An isoleucine, flanked by a glutamine and an aspartate, sits within the site that a 94-residue minibinder is designed to cover. The target is a pentatricopeptide repeat-containing protein from Pentapetalae, possibly just one domain of it. All structures and outcomes here are model predictions, with no experimental test behind them.

Target sequence: MKHTMAWTSTIIGLAMHGDSEEALQTFKRMQEDASVSPDQITYMGVLCACSHVGLVEEGQRHFTEMRNVYGIEPTIEHCGCMVDLLSMLSWPLRRSREIGRENANPAQCCCLGSSSKWL

Starting binder: LMRLFRRVERAARRGDPRRAIRAARRLRRAVRREKRRVRSRLLKKMADDMMEFIDSLIEDAEEAMENGGPGISEEDLEALRNYLRGFLPLANNN

Folding the sequences together gives this model.
Amino acid sequence: MKHTMAWTSTIIGLAMHGDSEEALQTFKRMQEDASVSPDQITYMGVLCACSHVGLVEEGQRHFTEMRNVYGIEPTIEHCGCMVDLLSMLSWPLRRSREIGRENANPAQCCCLGSSSKWL
Amino acid sequence: LMRLFRRVERAARRGDPRRAIRAARRLRRAVRREKRRVRSRLLKKMADDMMEFIDSLIEDAEEAMENGGPGISEEDLEALRNYLRGFLPLANNN
């Protein structure tokens, strides 16, 4: 079995089930495993998990980490996920909307599981 | 796609590697069709990963036919299910 897909699928499954905190803990354990590296699909699961529970700062940190630590270029889907995460907050983080809107097509929300509507 | 996945799951759980291989091949073709339809590079990569993973499941089922091994594991079925669950909302969204 492919090692990266095993980790990534678990993160996606936990995020889709509403177990976002466990999804993020699983990602932390993946990062500690020297035999694997996160990829674009892994980070979609991570950002989706952050979006489901409204962890704006943690989502921003992982978005930056994806690019700066792992050299992974964000896709339109990652940017859309960030826009959705940032726009869910209507309180003092108004500056977050500026960043997200410039980088993504808001009509193409791509947060994995956000469209599941809690199913 | 999920209906096709459930056929793979059912065949694997019954210990019927011949049916599991047939179902997995059908699922693989459906995933390839979705890859052609979607425009997103991320979704195309997800589809490629799923197809490559399905190929490894077919190999596991072939070994079970030849050598009587365990075939497709529950862990592998769960991994593919989760990838499909992540893939389908994005592929079907406007």

The binder faces the target with its third and fourth helices. Each step makes one or more swaps in the parent sequence, the best design so far, and only an improvement replaces that parent.

What happens when the binder takes L42F, E52Q, R85K and L90R together?

Result: The variant is predicted to bind far worse. In helix 3, L42 had nestled against target Q40, I41, M44, T75 and E77, while in helix 4, L90 had met target C110. Positions 52 and 85 made little or no contact. Enlarging one leucine and charging the other could each disturb packing, but the model finds no reliable placement, so blame cannot be assigned.

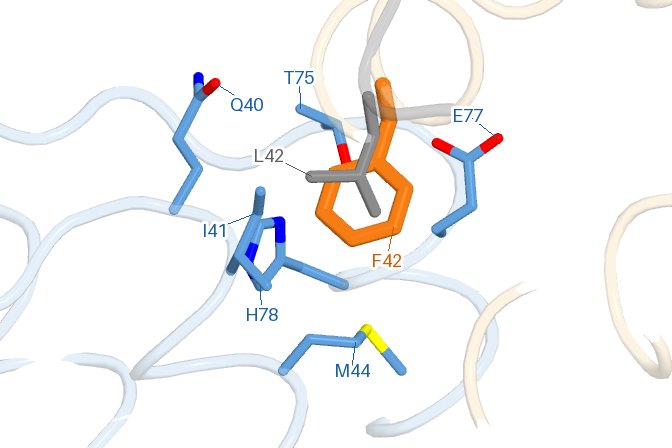
L42F is shown with the old side chain gray, the new one orange and target residues, including I41, M44 and E77, blue. In every panel, a dashed line is a polar contact in that particular model; the text goes by what most predictions agree on, which may be fewer bonds.

How does L42F fare alongside N94S, at the binder's tail?

Result: The pair is predicted to be deleterious. F42 keeps target I41, M44 and E77 but loses Q40 and T75, and position 94 has no lasting contact either way. The binder shifts, breaking the salt bridge from its K45 to target D39 and the hydrogen bond from its N82 to the backbone of target S9. The ring may fit less well than leucine.

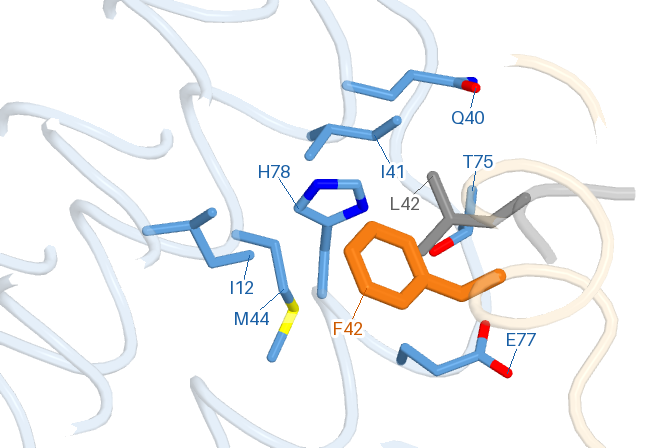
L42F is shown near target Q40, I41, M44, T75 and E77.

What do L80I and Y83R do in helix 4?

Result: A much weaker binder is expected, and it cannot be placed with confidence. L80 had no stable contact, whereas Y83 lay across target M5, T8, S9, I12 and I41. A charged, flexible arginine is plausibly a poor match for that largely nonpolar surface, although it is not tried alone.

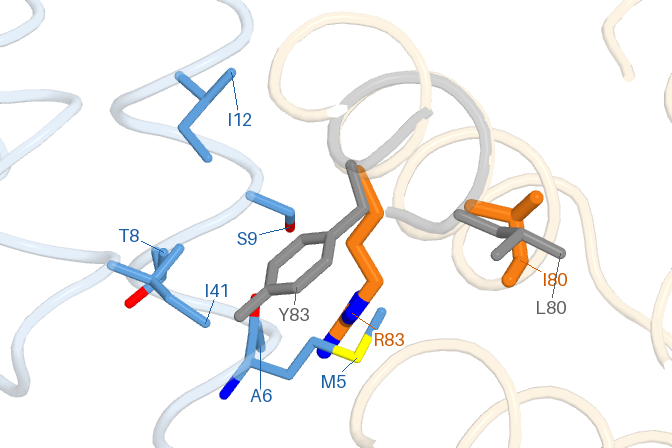
Y83R and L80I are overlaid on the parent's pose near target M5, S9, I12 and I41.

Suppose L42F is paired with Y83F, which removes the tyrosine's hydroxyl?

Result: By the model, this design is less likely to bind. F42 trades target T75 for H78, and F83 retains only target M5 and S9. The binder moves, gaining a salt bridge from its D60 to target K2 but again losing the K45 bridge and the N82 hydrogen bond. Those losses also accompanied L42F with N94S, which casts suspicion on F42.

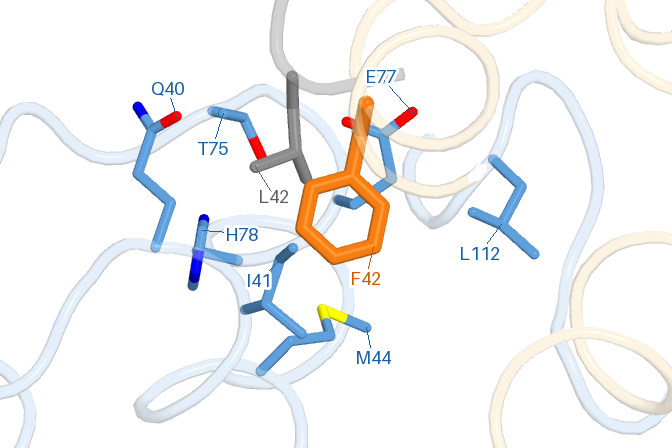
L42F is shown beside target I41, M44, E77 and H78.

What about N93H alone, at the end of helix 4?

Result: The swap is predicted to be neutral. The asparagine had no regular partner, and the histidine merely grazes target Q108. A bridge from binder D60 to target K2 appears without evident benefit.

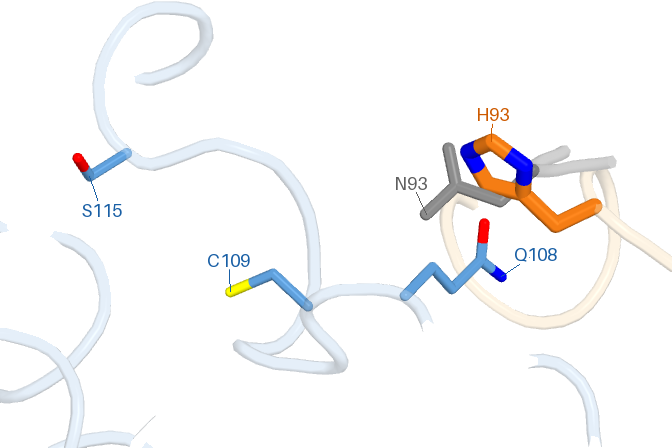
N93H is shown near target Q108, C109 and S115.

How does the binder respond to S40A, in the loop before helix 3?

Result: This is predicted to be very harmful, leaving no trustworthy pose. The serine's hydroxyl formed a hydrogen bond with target E77, which alanine cannot make. Since nothing else changes, the hydroxyl appears important, probably as an anchor and perhaps also as a cap for the start of the helix.

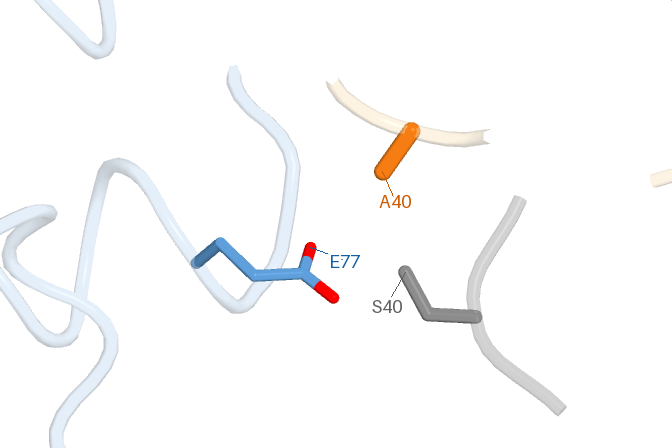
S40A is overlaid on the parent's pose beside target E77.

What follows from combining A79L and Y83N in helix 4?

Result: Predicted binding is far worse, and the binder's position becomes uncertain. A79 only brushed target M5 and S9, so leucine adds bulk near that helix, while asparagine removes the broad ring next door. As with Y83R, losing the aromatic surface is a likely but unproven cause.

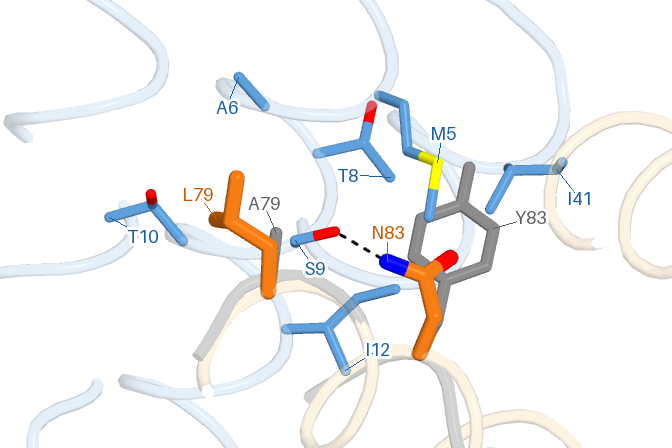
Y83N and A79L are shown near target M5, S9, I12 and I41.

Near target D39, what is the effect of the binder swaps K45M and D49K?

Result: Together they are predicted to be deleterious. K45 had bridged to target D39 and leaned on I41, but methionine touches only Q40. D49 sat close to the like charge of target D39, yet its lysine replacement meets I41 without restoring the bridge. The binder shifts and its N82 loses the hydrogen bond to target S9, suggesting that a positive charge cannot simply move one turn along the helix.

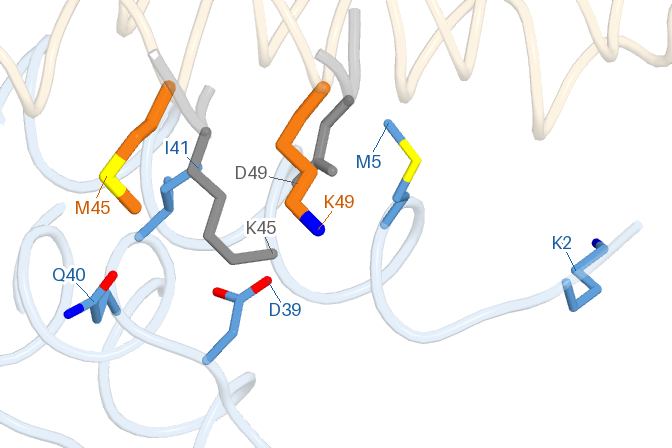
K45M and D49K are shown near target D39, Q40 and I41.

What does shortening a helix 4 side chain with R85A do?

Result: A stronger binder is expected, and it becomes the parent sequence. Arginine only skimmed target M16 and H17, whereas alanine settles against M16. Binder K45 also gains contact with target Q40. Removing a long, positively charged side chain may let the helix sit more comfortably.

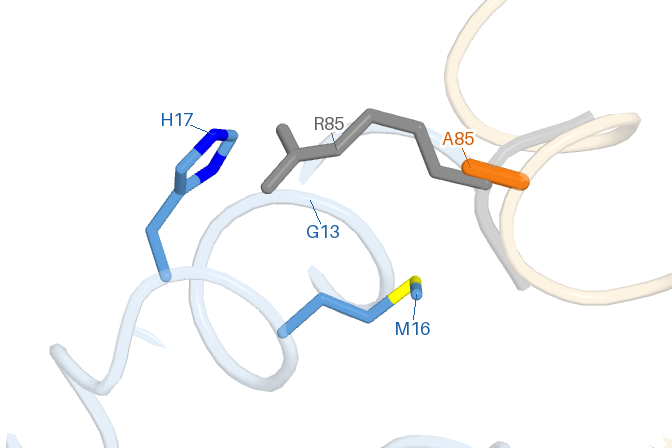
R85A is shown beside target G13, M16 and H17.

How do A79H, A85E, L90I and N93H work together along helix 4?

Result: The set is predicted to be beneficial, and all four swaps enter the parent sequence. H79 rests against target A6 and S9 and hydrogen-bonds to S9, which alanine's side chain could not do. E85 still meets target M16, so that position need not be tiny. I90 keeps target L112 but drops C109, H93 has no lasting contact, and binder Y83 loses target I12. The new hydrogen bond is an attractive explanation, but A79H is not isolated.

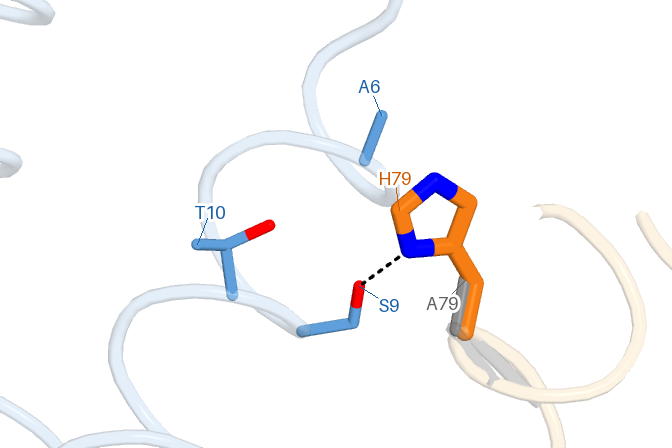
A79H is shown beside target A6, S9 and T10.

What comes of P89T and A91K, late in helix 4?

Result: The design is predicted to bind better, and both swaps are carried forward. T89 reaches target L112, where proline had no stable contact, while position 91 stays off the interface. Hydrogen bonds also appear from binder R41 to target Q40 and from binder N94 to target E77. Replacing proline restores a backbone NH and may regularize the helix, though lysine could contribute too.

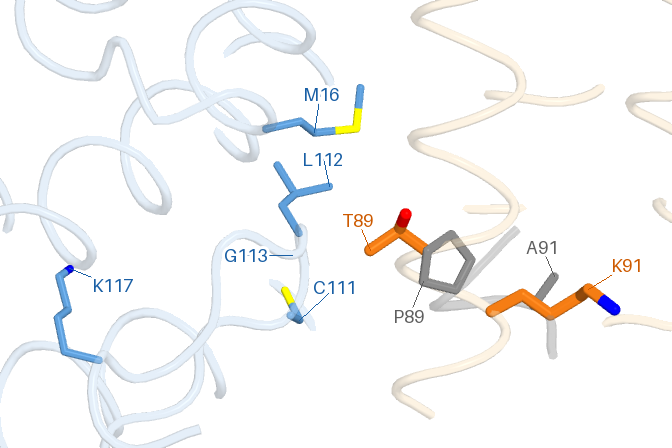
P89T and A91K are shown near target M16, C111 and L112.

What if R41M, E52D and D60S in helix 3 join I90F in helix 4?

Result: The combination is predicted to be harmful. Methionine cannot reproduce R41's hydrogen bonds to target Q40 and the backbone of P74. D52 loses target M1, and S60 gives up the bridge to target K2. F90 turns from target E77 and L112 toward M16 and M44, and binder N94 loses its bond to target E77. The cost cannot be traced to one swap.

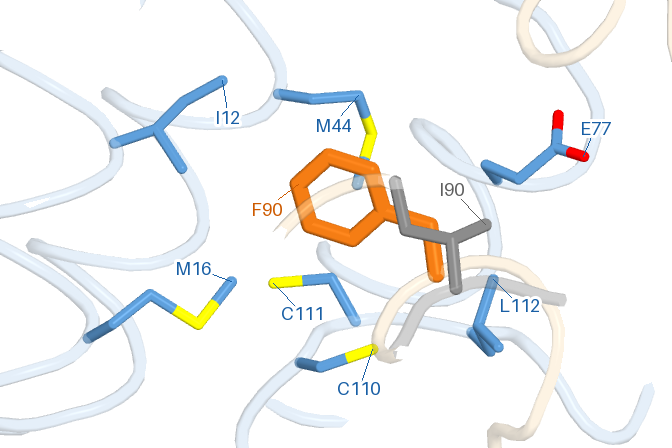
I90F is shown among target M16, M44, E77 and L112.

What does D60E do by itself, keeping the charge but extending the side chain?

Result: It is predicted to be harmless, though no improvement. Binder positions 60 and 76 both lose their salt bridges to target K2, so these pairings seem to add little.

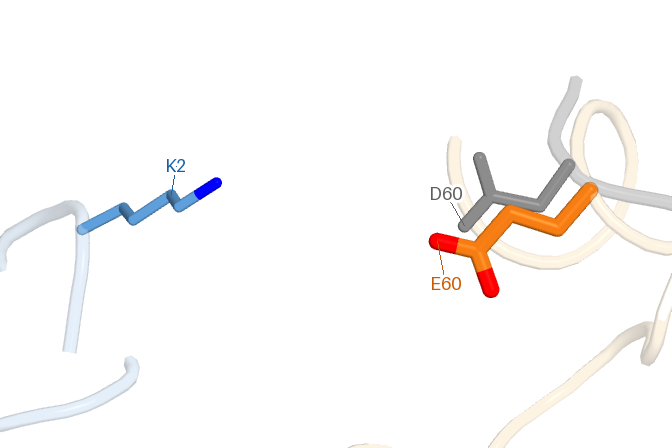
D60E is shown with target K2.

And E52D by itself, which shortens an acidic side chain?

Result: Predicted binding is essentially unchanged. Glutamate lay against target M1, and aspartate hardly reaches it, suggesting that this contact is dispensable.

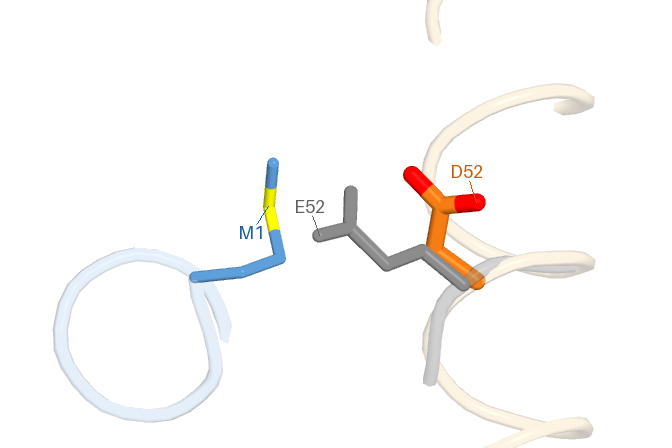
E52D is shown with target M1.

How does M46Y play out in helix 3?

Result: The model makes this variant much less likely to bind. Methionine touched target I41, and tyrosine reaches both I41 and I12, with further contacts forming elsewhere. However, binder R41 loses its hydrogen bonds to target Q40 and P74. The rigid ring may push the helix out of its preferred seat, so more contact need not mean a better fit.

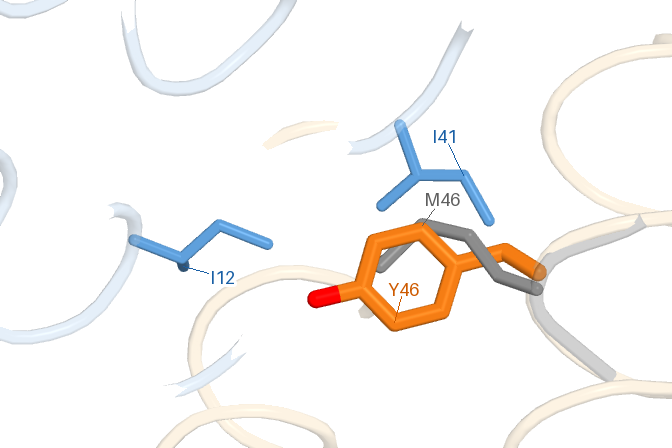
M46Y is shown beside target I12 and I41.

What happens when E52D is combined with L80I?

Result: The pair is predicted to be neutral. D52 lets go of target M1, either side chain at 80 only grazes target M5, and binder D60 loses its bridge to target K2. This tolerance of L80I points to Y83R as the likelier problem in their earlier pairing.

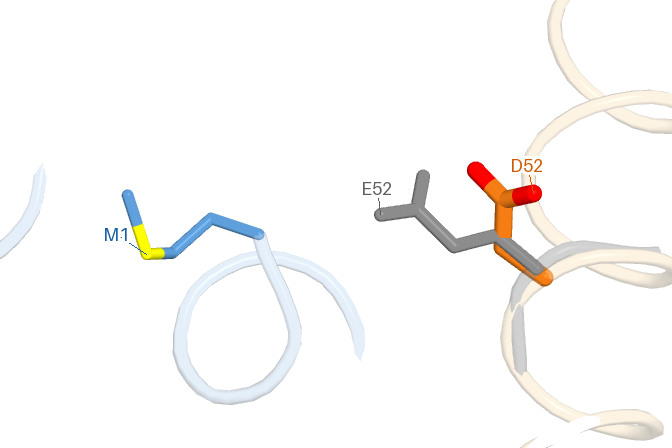
E52D is shown with target M1.

What do R41K, K45I, E52L and Y83F do as a group?

Result: A weaker binder is expected. K41 keeps the charge but loses arginine's hydrogen bonds to target Q40 and P74. I45 retains target I41 but loses Q40 and the D39 bridge. L52 still meets target M1, and F83 preserves the tyrosine's contacts, so the polar losses at 41 and 45 are the more plausible causes.

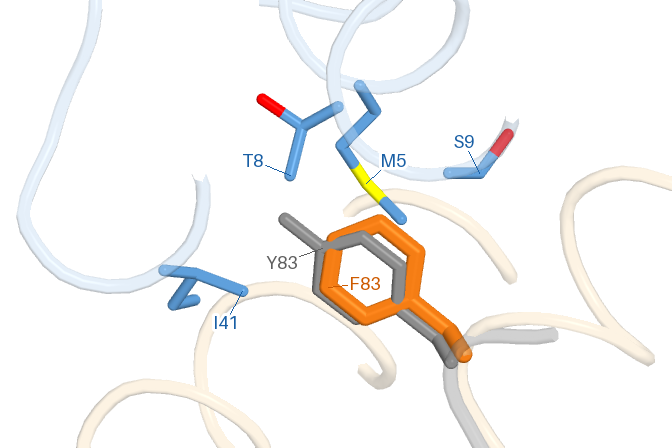
Y83F is shown against target M5, T8, S9 and I41.

How does the binder fare with L42K and T89I?

Result: The swaps are predicted to be strongly deleterious, with no dependable pose. T89 had touched target L112, a reasonable partner for isoleucine too. Lysine, however, puts a charge where leucine lay against target I41 and M44. That likely outweighs any attraction to nearby target E77, though the swaps are not separated.

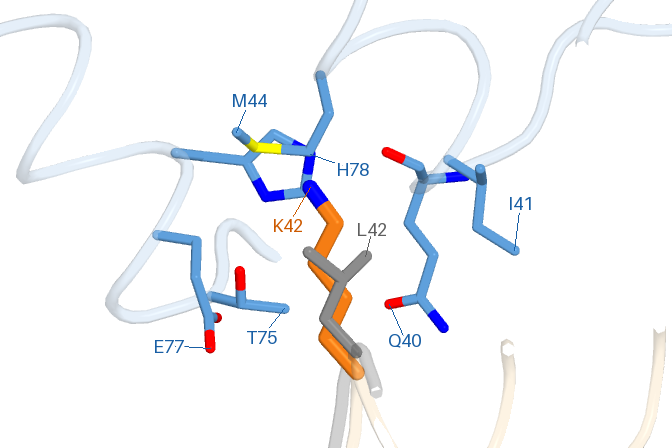
L42K is overlaid on the parent's pose near target I41, M44 and E77.

The best design overall is the parent established by P89T and A91K, which also carries A79H, R85E, L90I and N93H. It is predicted to bind far better than the start, with a confidently modelled interface.

Final binder: LMRLFRRVERAARRGDPRRAIRAARRLRRAVRREKRRVRSRLLKKMADDMMEFIDSLIEDAEEAMENGGPGISEEDLEHLRNYLEGFLTIKNHN

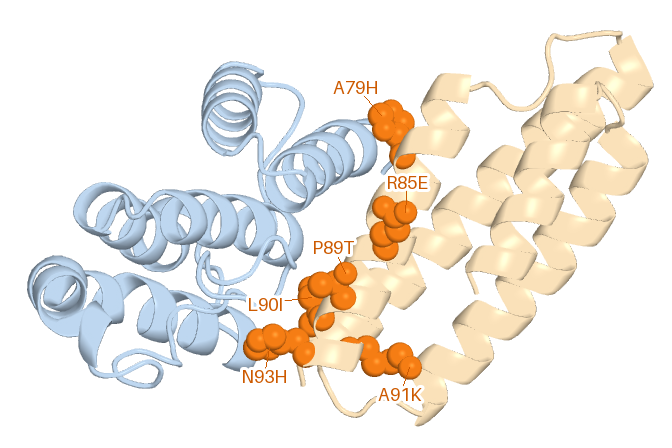
The final complex shows the target in pale blue, the binder in pale orange and side chains changed from the start as orange spheres.

Around target D39, Q40, I41 and E77, the predictions favor a hydroxyl at binder position 40, arginine at 41, leucine at 42, lysine at 45 and a flexible methionine at 46. Of these, only 40 and 46 are probed singly. Along the target's first helix, they favor an aromatic ring at binder 83, hydrogen bonds to target S9 from binder H79 and N82, and alanine or glutamate rather than arginine at 85. Threonine at 89 and isoleucine at 90 suit target L112, while contacts with target M1 and K2 appear negotiable. The predictions argue against a ring or charge at binder 42, tyrosine at 46, a nonaromatic polar residue at 83, and giving up the polar links made by 40, 41 and 45.